# Mutating a minibinder against cell wall / vacuolar inhibitor of fructosidase 2

The target is cell wall / vacuolar inhibitor of fructosidase 2 from Arabidopsis thaliana.

Target sequence: KSNTTTIIESTCKTTNYYKFCVSALKSDPRSPTADTKGLASIMVGVGMTNATSTANYIAGNLSATVKDTVLKKVLQDCSEKYALAADSLRLTIQDLDDEAYDYASMHVLAAQDYPNVCRNIFRRVKGLAYPVEIRRREASLRRICGVVSGILDRLVE

Starting binder: MDVTRSYTKDGNKPKAILNIELDVPGKVELEVSVSGDEVNVKSPKDEELNFTRKFPYMKLSNPKATQEPVEKDGKQVLKIKIIVDIE

Predicted starting complex, target first:
């Protein structure tokens, strides 16, 4: 059996997002030489990029261009939450480096909490539509974090 | 209601934390328990507070809750912290 292709595929089988997991890992030039911990780290990096890019998109492309003070504040709060998600994923990298996989798992879950807060803010403000692009980015980050959690299950065992 | 998870290490004592924010003006009746890796939160008068959260791979004990009514952005908010020992 193929060593490199087998480890990516066997690792991704523990996740609920197999095709996404395999595609993301195969597209990263570091994956051919990575062990399971390295594959987790690569996926955390994808999540950090998603969270950081989302924070910047909300602040720069949305919040900065709206005049409605209520919508502007909601967008600013959401941008802050995605920045916090990115910070939690940065801590996940440190946990992986320390081989503290239980703490890594907690920090990945903590990262997922912040997009939920953003969505809830929109739900609480009457008449505000949850922007489609934020919803897409939320789903993408949730999927990325779900893959990381699945890989961590393999590492904890 | 907004719920986030965090972790802290107080000296050699690691803690798991549930941070809860509610748009209510004062303290609420709160029942907190732990079972394995789960924190269970109940409130007879506030159905939003009937939920669980997991801290996978952690053995949880000794939950303690604090409640702090505060003003945030011109409105009354209740901040709840549930601090749990990690064995």
């Amino acid at each position: 059996k193929s060593n490199t292709t087998t480890i990516i595929e066997s690792t991704c089988k523990t996740t609920n997002y197999y095709k996404f997991c395999v595609s993301a890992l195969k597209s990263d030039p570091r994956s051919p030489t990575a062990d399971t911990k390295g594959l987790a780290s690569i996926m955390v990096g994808v999540g950090m990029t998603n969270a950081t890019s989302t924070a910047n998109y909300i602040a720069g492309n949305l919040s900065a261009t709206v005049k409605d003070t209520v919508l502007k504040k909601v967008l600013q709060d959401c941008s802050e939450k995605y920045a916090l998600a990115a910070d939690s994923l940065r801590l996940t990298i440190q946990d992986l480096d320390d081989e503290a996989y239980d703490y890594a798992s907690m920090h990945v879950l903590a990262a997922q909490d912040y997009p939920n807060v953003c969505r809830n803010i929109f739900r609480r403000v009457k008449g505000l539509a949850y922007p489609v692009e934020i919803r897409r980015r939320e789903a993408s980050l949730r999927r990325i974090c779900g893959v990381v959690s699945g890989i961590l299950d393999r590492l904890v065992e | 209601m907004d719920v986030t998870r965090s972790y802290t290490k107080d000296g050699n004592k690691p803690k798991a934390i549930l941070n809860i924010e509610l748009d209510v003006p004062g303290k609420v009746e709160l029942e907190v328990s732990v079972s394995g890796d789960e924190v269970n939160v109940k409130s007879p008068k506030d159905e939003e507070l009937n939920f669980t959260r997991k801290f996978p791979y952690m053995k949880l004990s000794n939950p303690k809750a604090t409640q702090e009514p505060v003003e945030k952005d011109g409105k009354q908010v209740l901040k709840i912290k549930i601090i749990v020992d990690i064995e």

Nothing here is measured in a lab: structures and outcomes alike are computer predictions.

## Variant 1: Y7I, K54A and P56D

With the starting binder as the reference, what do Y7I, K54A and P56D do together?

Result: Predicted affinity is far lower, and the binder has no reliable placement. In the reference, binder Tyr7 rests on target Tyr103 and Met106, while binder Pro56 meets target Leu109 and binder Lys54 only grazes it. Lost hydrophobic packing may be responsible, but no mutation can be singled out.

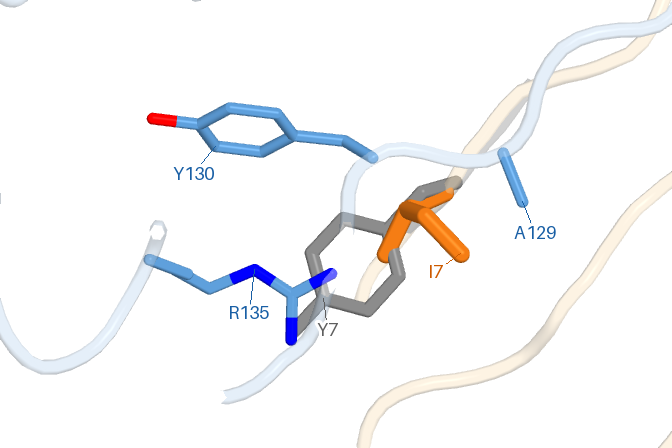
Y7I, with the old binder overlaid on the new pose, shows the old side chain in gray, the new in orange, and target Ala129, Tyr130 and Arg135 in blue. Here and below, any dashes link polar atoms that lie close in one sampled model; the text follows the consensus of the predictions, so the two can differ.

## Variant 2: P56K

How does P56K, in a binder loop, fare alone?

Result: Predicted affinity is about the same, and the reference stays. Binder Lys56 trades proline's packing against target Leu109 for a salt bridge to target Asp153. Nearby contacts also shift, with binder Phe55 leaving target Met106, so gains and losses may cancel.

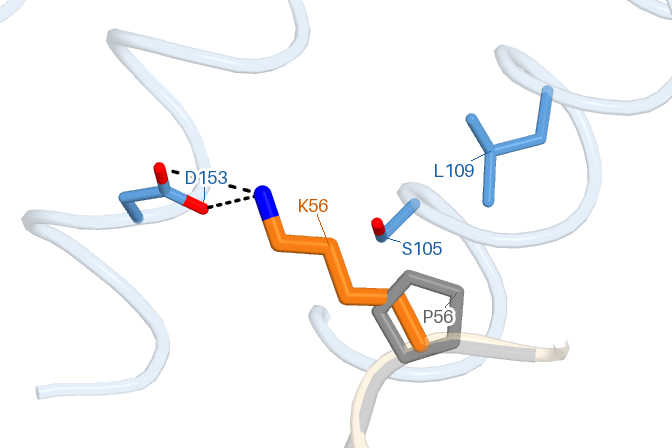
P56K is shown with target Ser105, Leu109 and Asp153.

## Variant 3: M58L

What follows when M58L puts a branched side chain in that loop?

Result: The variant underperforms in silico. Binder Leu58 keeps methionine's contacts with target Tyr103 and Met106 and adds Asp102. However, binder Tyr7 leaves target Tyr103, and binder Asp73 loses its salt bridge to target Lys73. Flexible methionine may accommodate the rest of the interface better.

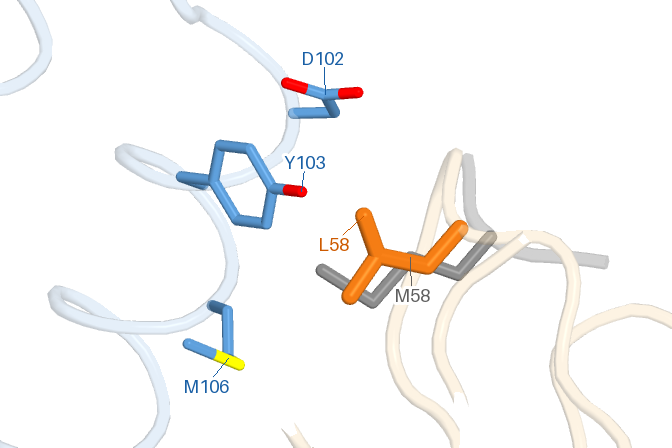
M58L appears beside target Asp102, Tyr103 and Met106.

## Variant 4: R5I

What is the effect of R5I in the binder's first strand?

Result: The modelled interaction gets much weaker, with no dependable bound arrangement. In the reference, binder Arg5 holds target Asp113 through a backbone hydrogen bond and a salt bridge. Isoleucine cannot pair with that negative charge, which probably contributes.

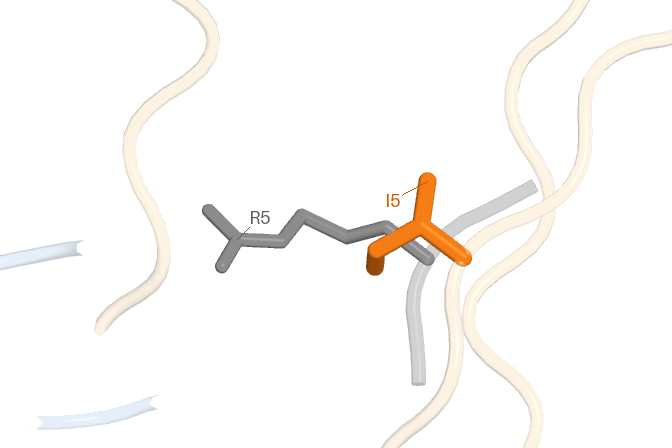
R5I is shown with the old binder overlaid on the new pose.

## Variant 5: T4V

Does it matter if T4V replaces a hydroxyl with a methyl in the same strand?

Result: The predicted effect is slightly positive, and this variant becomes the reference. Binder Val4 lies against target Asp113 and Tyr114, as threonine does, and binder Arg5 gains contact with target Leu109. A similar shape with less polarity may suit the aromatic ring of target Tyr114.

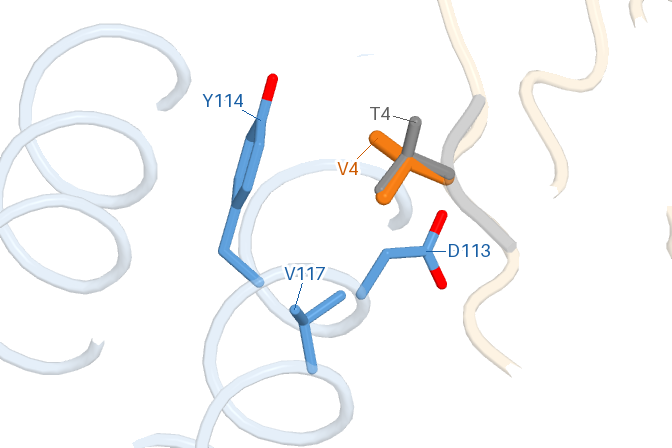
T4V is shown with target Asp113, Tyr114 and Val117.

## Variant 6: D2K, R5V and Y57N

How do D2K and R5V in the first strand combine with Y57N in a loop?

Result: The combination is computed to be highly unfavorable, leaving the binder's position uncertain. In the reference, binder Asp2 pairs with target Arg124, binder Arg5 pairs with target Asp113, and binder Tyr57 covers target Asp102, Ser105, Asp153 and Val156. Reversing one charge, removing another and losing the ring could each contribute.

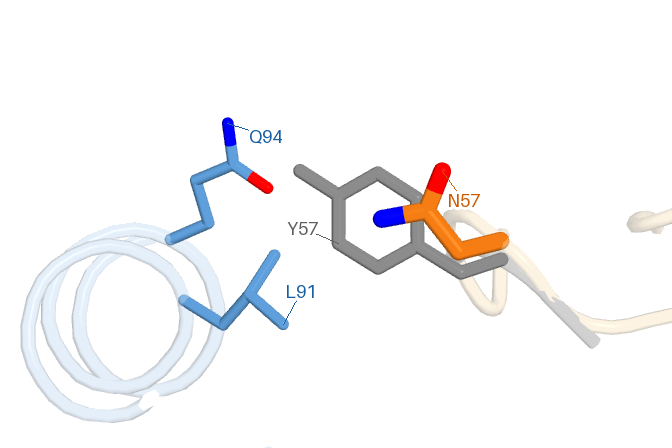
Y57N appears with target Leu91 and Gln94, the old binder overlaid on the new pose.

## Variant 7: R5V

What does R5V do by itself?

Result: Predicted affinity is far lower, and no convincing complex forms. Valine lacks the charge and reach with which binder Arg5 engages target Asp113 and Leu109. This mutation alone suffices for a loss like that of variant 6, so the effects of D2K and Y57N remain unknown.

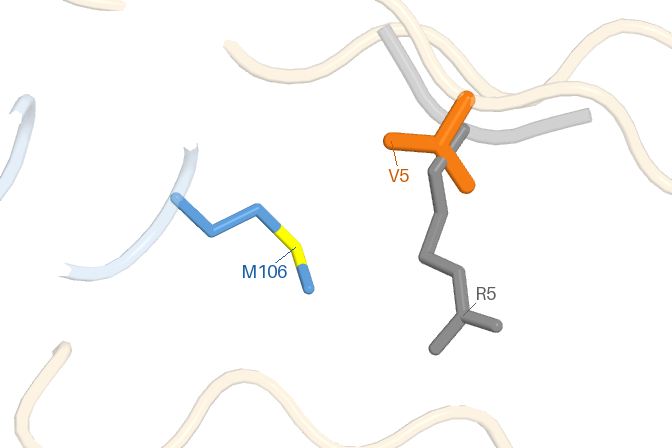
R5V appears with target Met106, the old binder overlaid on the new pose.

## Variant 8: M58F

How does the binder's loop respond to an aromatic ring from M58F?

Result: The modelled interaction gets slightly weaker. Binder Phe58 retains methionine's contacts with target Asp102 and Tyr103 and also reaches Met106. As with leucine, an added contact brings no predicted benefit, perhaps because the less flexible side chain fits less comfortably.

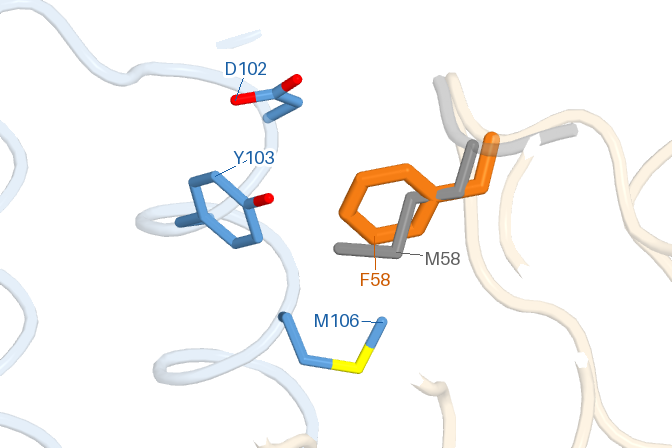
M58F is shown among target Asp102, Tyr103 and Met106.

## Variant 9: S6G

What happens when S6G removes a side chain from the first strand?

Result: The variant slightly outperforms the reference in silico and replaces it. Serine and glycine at binder position 6 both only brush target Met106, so the contacts do not explain the gain.

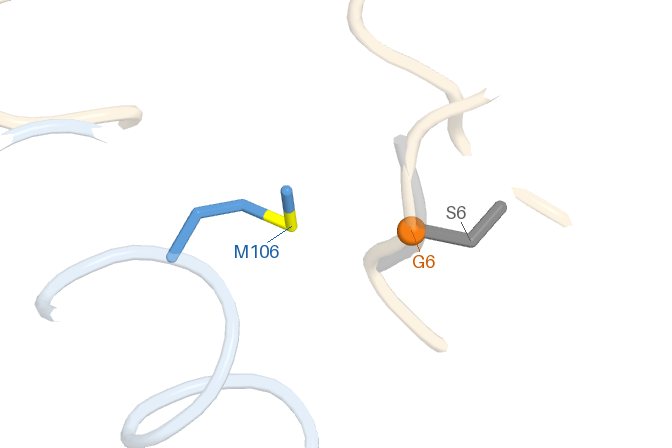
S6G is shown near target Met106.

## Variant 10: Y7L, D23Q and P56K

What comes of combining Y7L in the first strand with the loop mutations D23Q and P56K?

Result: Predicted affinity is far higher, and all three mutations enter the reference. Binder Leu7 sits against target Tyr103 and Met106, whereas the outgoing tyrosine touches target Met106 and His107. Binder Gln23 rests against target Arg124 in place of aspartate's salt bridge, and binder Lys56 exchanges proline's contact with target Leu109 for a salt bridge to Asp153.

Leucine may fit the hydrophobic patch better, but the credit cannot be divided. P56K alone makes little difference in the starting binder, which suggests that the gain involves at least one of its companions.

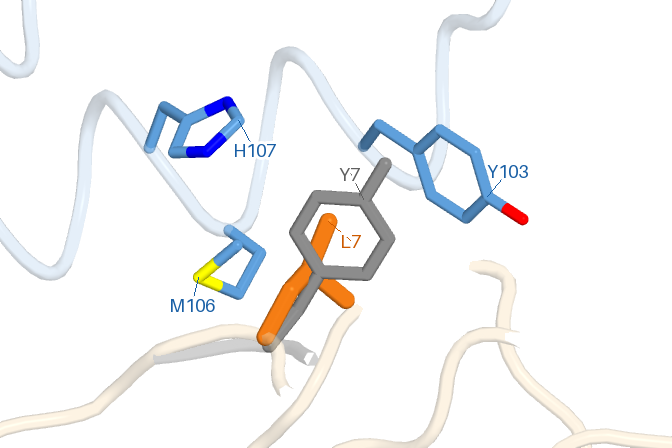
Y7L is shown with target Tyr103, Met106 and His107.

## Variant 11: V4R

How does a long, charged side chain from V4R affect the first strand?

Result: The predicted effect is strongly negative, and the binder cannot be placed reliably. Binder Val4 fits against target Asp113 and Tyr114 in the reference. Although arginine could in principle pair with that aspartate, it may be too bulky for a site that accepts valine and threonine.

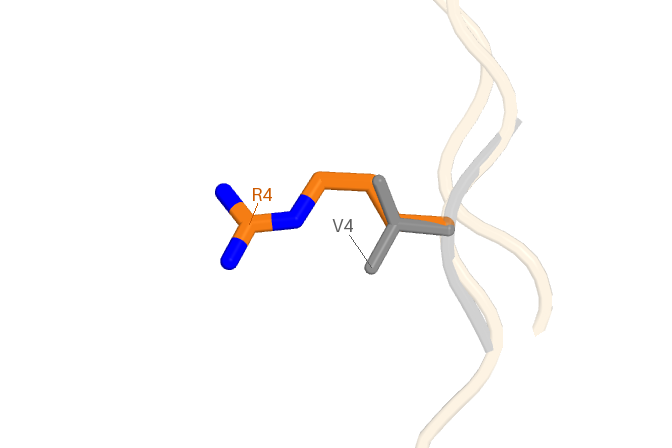
V4R is shown with the old binder superimposed on the new pose.

## Variant 12: R5K

What if R5K changes the side chain but keeps its positive charge?

Result: The variant underperforms by a wide margin in silico. Binder Lys5 preserves the backbone hydrogen bond and salt bridge to target Asp113, still meets Leu109 and adds Met106, so its contacts do not explain the drop. Together with the isoleucine and valine results, this suggests that arginine's flat, multiply hydrogen-bonding guanidinium group matters beyond its charge.

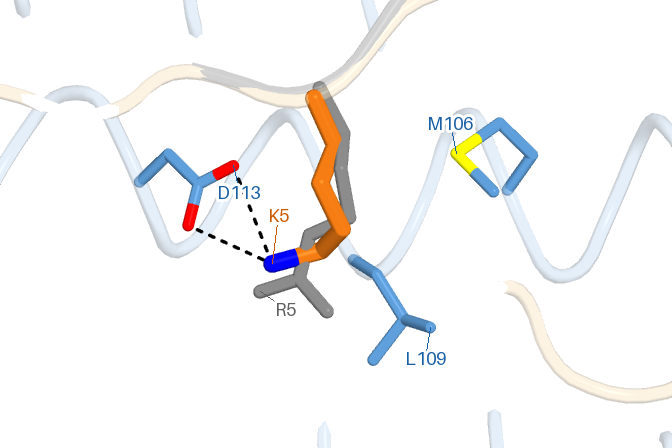
R5K appears with target Met106, Leu109 and Asp113.

## Variant 13: M1T

What does M1T do at the binder's amino terminus?

Result: The modelled interaction gets far weaker, with no trustworthy docking arrangement. Binder Met1 hydrogen-bonds to target Asn120 through its backbone, which threonine could also offer. That contact leaves the loss unexplained.

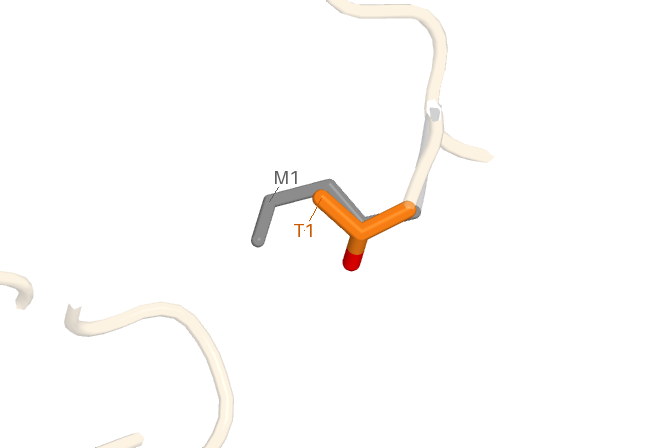
M1T is shown with the old binder overlaid on the new pose.

## Variant 14: V3N

How does the first strand take a polar side chain from V3N?

Result: The mutation is computed to be very unfavorable, and the bound position becomes uncertain. Binder Val3 makes only a glancing contact with target Asp113, so the cause may be indirect. Valine favors strands more than asparagine does and may help position its neighbors.

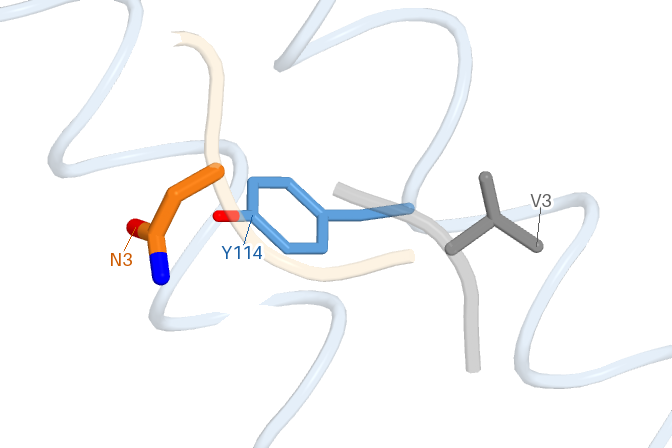
V3N appears with target Tyr114, the old binder superimposed on the new pose.

## Variant 15: V4T, L7Y and Q23D

What happens when V4T, L7Y and Q23D restore three starting residues?

Result: Predicted affinity is much lower. Binder Thr4 and Tyr7 touch the same target residues as valine and leucine, but binder Asp23 scarcely reaches target Arg124, and binder Met1 loses its hydrogen bond to target Asn120. Binder Gly6 and Lys56 remain, so they appear insufficient to sustain the earlier gains.

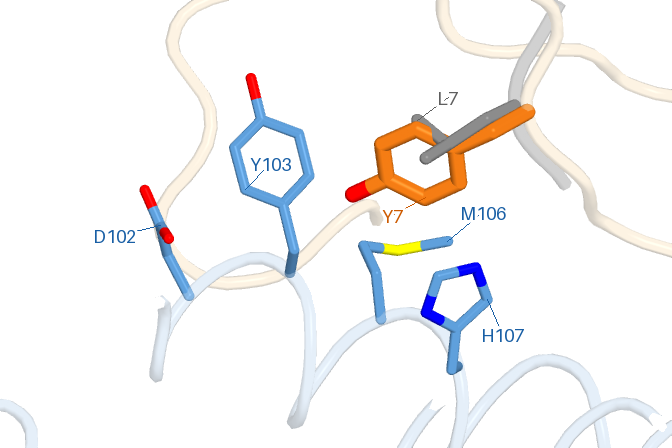
L7Y is shown with target Asp102, Tyr103, Met106 and His107.

## Variant 16: Q23D, G26E and M58L

How do the loop mutations Q23D, G26E and M58L fare together?

Result: The predicted effect is negative. Binder Asp23 regains a salt bridge to target Arg124, binder position 26 has no consistent target contact before or after, and binder Leu58 keeps methionine's contacts with target Asp102 and Tyr103. M58L also underperforms alone in variant 3 and is a plausible contributor, though it is not isolated here.

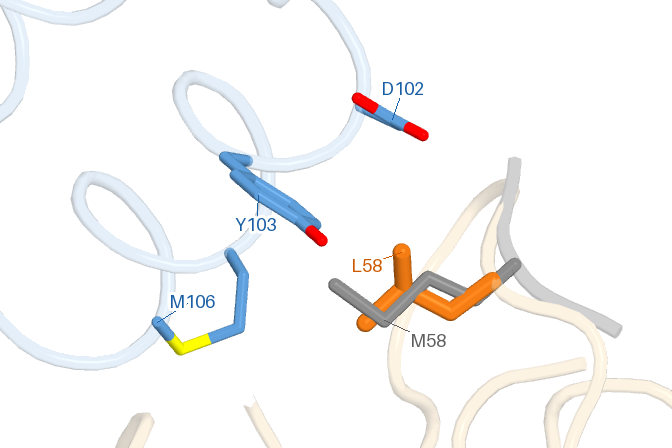
M58L is drawn with target Asp102, Tyr103 and Met106.

## Variant 17: Y57I

What changes when Y57I swaps an aromatic loop residue for an aliphatic one?

Result: Predicted affinity is essentially unchanged, and the reference stays. Binder Ile57 still touches target Asp102, Ser105 and Val156 but gives up tyrosine's contacts with Leu152 and Asp153, including the hydrogen bonds. New contacts may compensate, among them a hydrogen bond from binder Lys56 to the backbone of target Ser149.

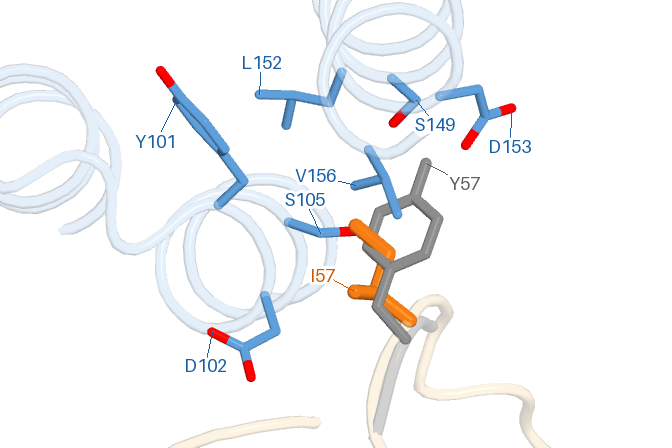
Y57I is shown among target residues including Asp102, Ser105, Leu152, Asp153 and Val156.

## Variant 18: D73Y

What is the effect of D73Y in another binder loop?

Result: The modelled interaction gets weaker. Binder Tyr73 lies against target Lys73, Val74, Asp77 and Ile121 and hydrogen-bonds to Asp77. The cost may come from losing aspartate's salt bridge to target Lys73, or the hydrogen bond between binder Met1 and target Asn120.

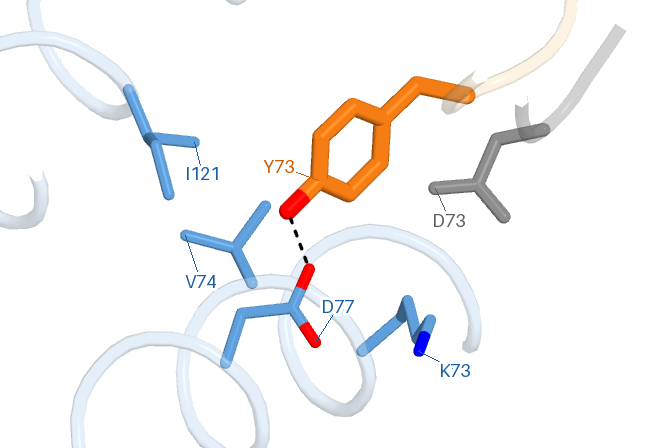
D73Y appears with target Lys73, Val74, Asp77 and Ile121.

## The resulting binder

The best design in silico is variant 10, which carries T4V, S6G, Y7L, D23Q and P56K. Its interface is modelled with confidence, and its predicted affinity is far higher than that of the starting binder.

Final sequence: MDVVRGLTKDGNKPKAILNIELQVPGKVELEVSVSGDEVNVKSPKDEELNFTRKFKYMKLSNPKATQEPVEKDGKQVLKIKIIVDIE

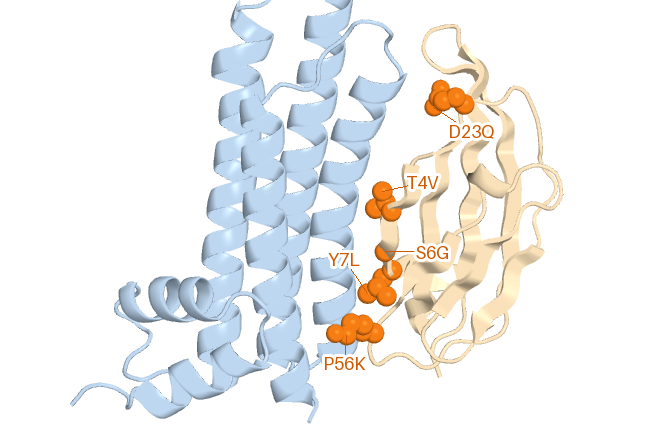
The whole final complex shows the target in pale blue, the binder in pale orange, and side chains that differ from the start as orange spheres.

## What this target wants from a binder

The predictions favor a binder whose first strand lies against the target's helices. Binder position 5 calls for arginine facing target Asp113, and position 4 for a compact residue, preferably valine, against target Tyr114. Binder Asp2 pairs with target Arg124, though it is never tested alone. Binder Leu7 on target Tyr103 and Met106, binder Gln23 on target Arg124, and binder Lys56 beside target Asp153 are favored as a set.

Elsewhere in the binder, the predictions prefer flexible Met58 against target Asp102 and Tyr103, acidic Asp73 opposite target Lys73 and, slightly, glycine at position 6. Binder position 57 accepts either tyrosine or isoleucine.

The computed results argue most strongly against replacing binder Arg5, even with lysine, and against V4R, M1T and V3N. They also discourage judging a mutation by its contacts alone, since a residue that hardly meets the target can matter greatly and added contacts can accompany lower predicted affinity.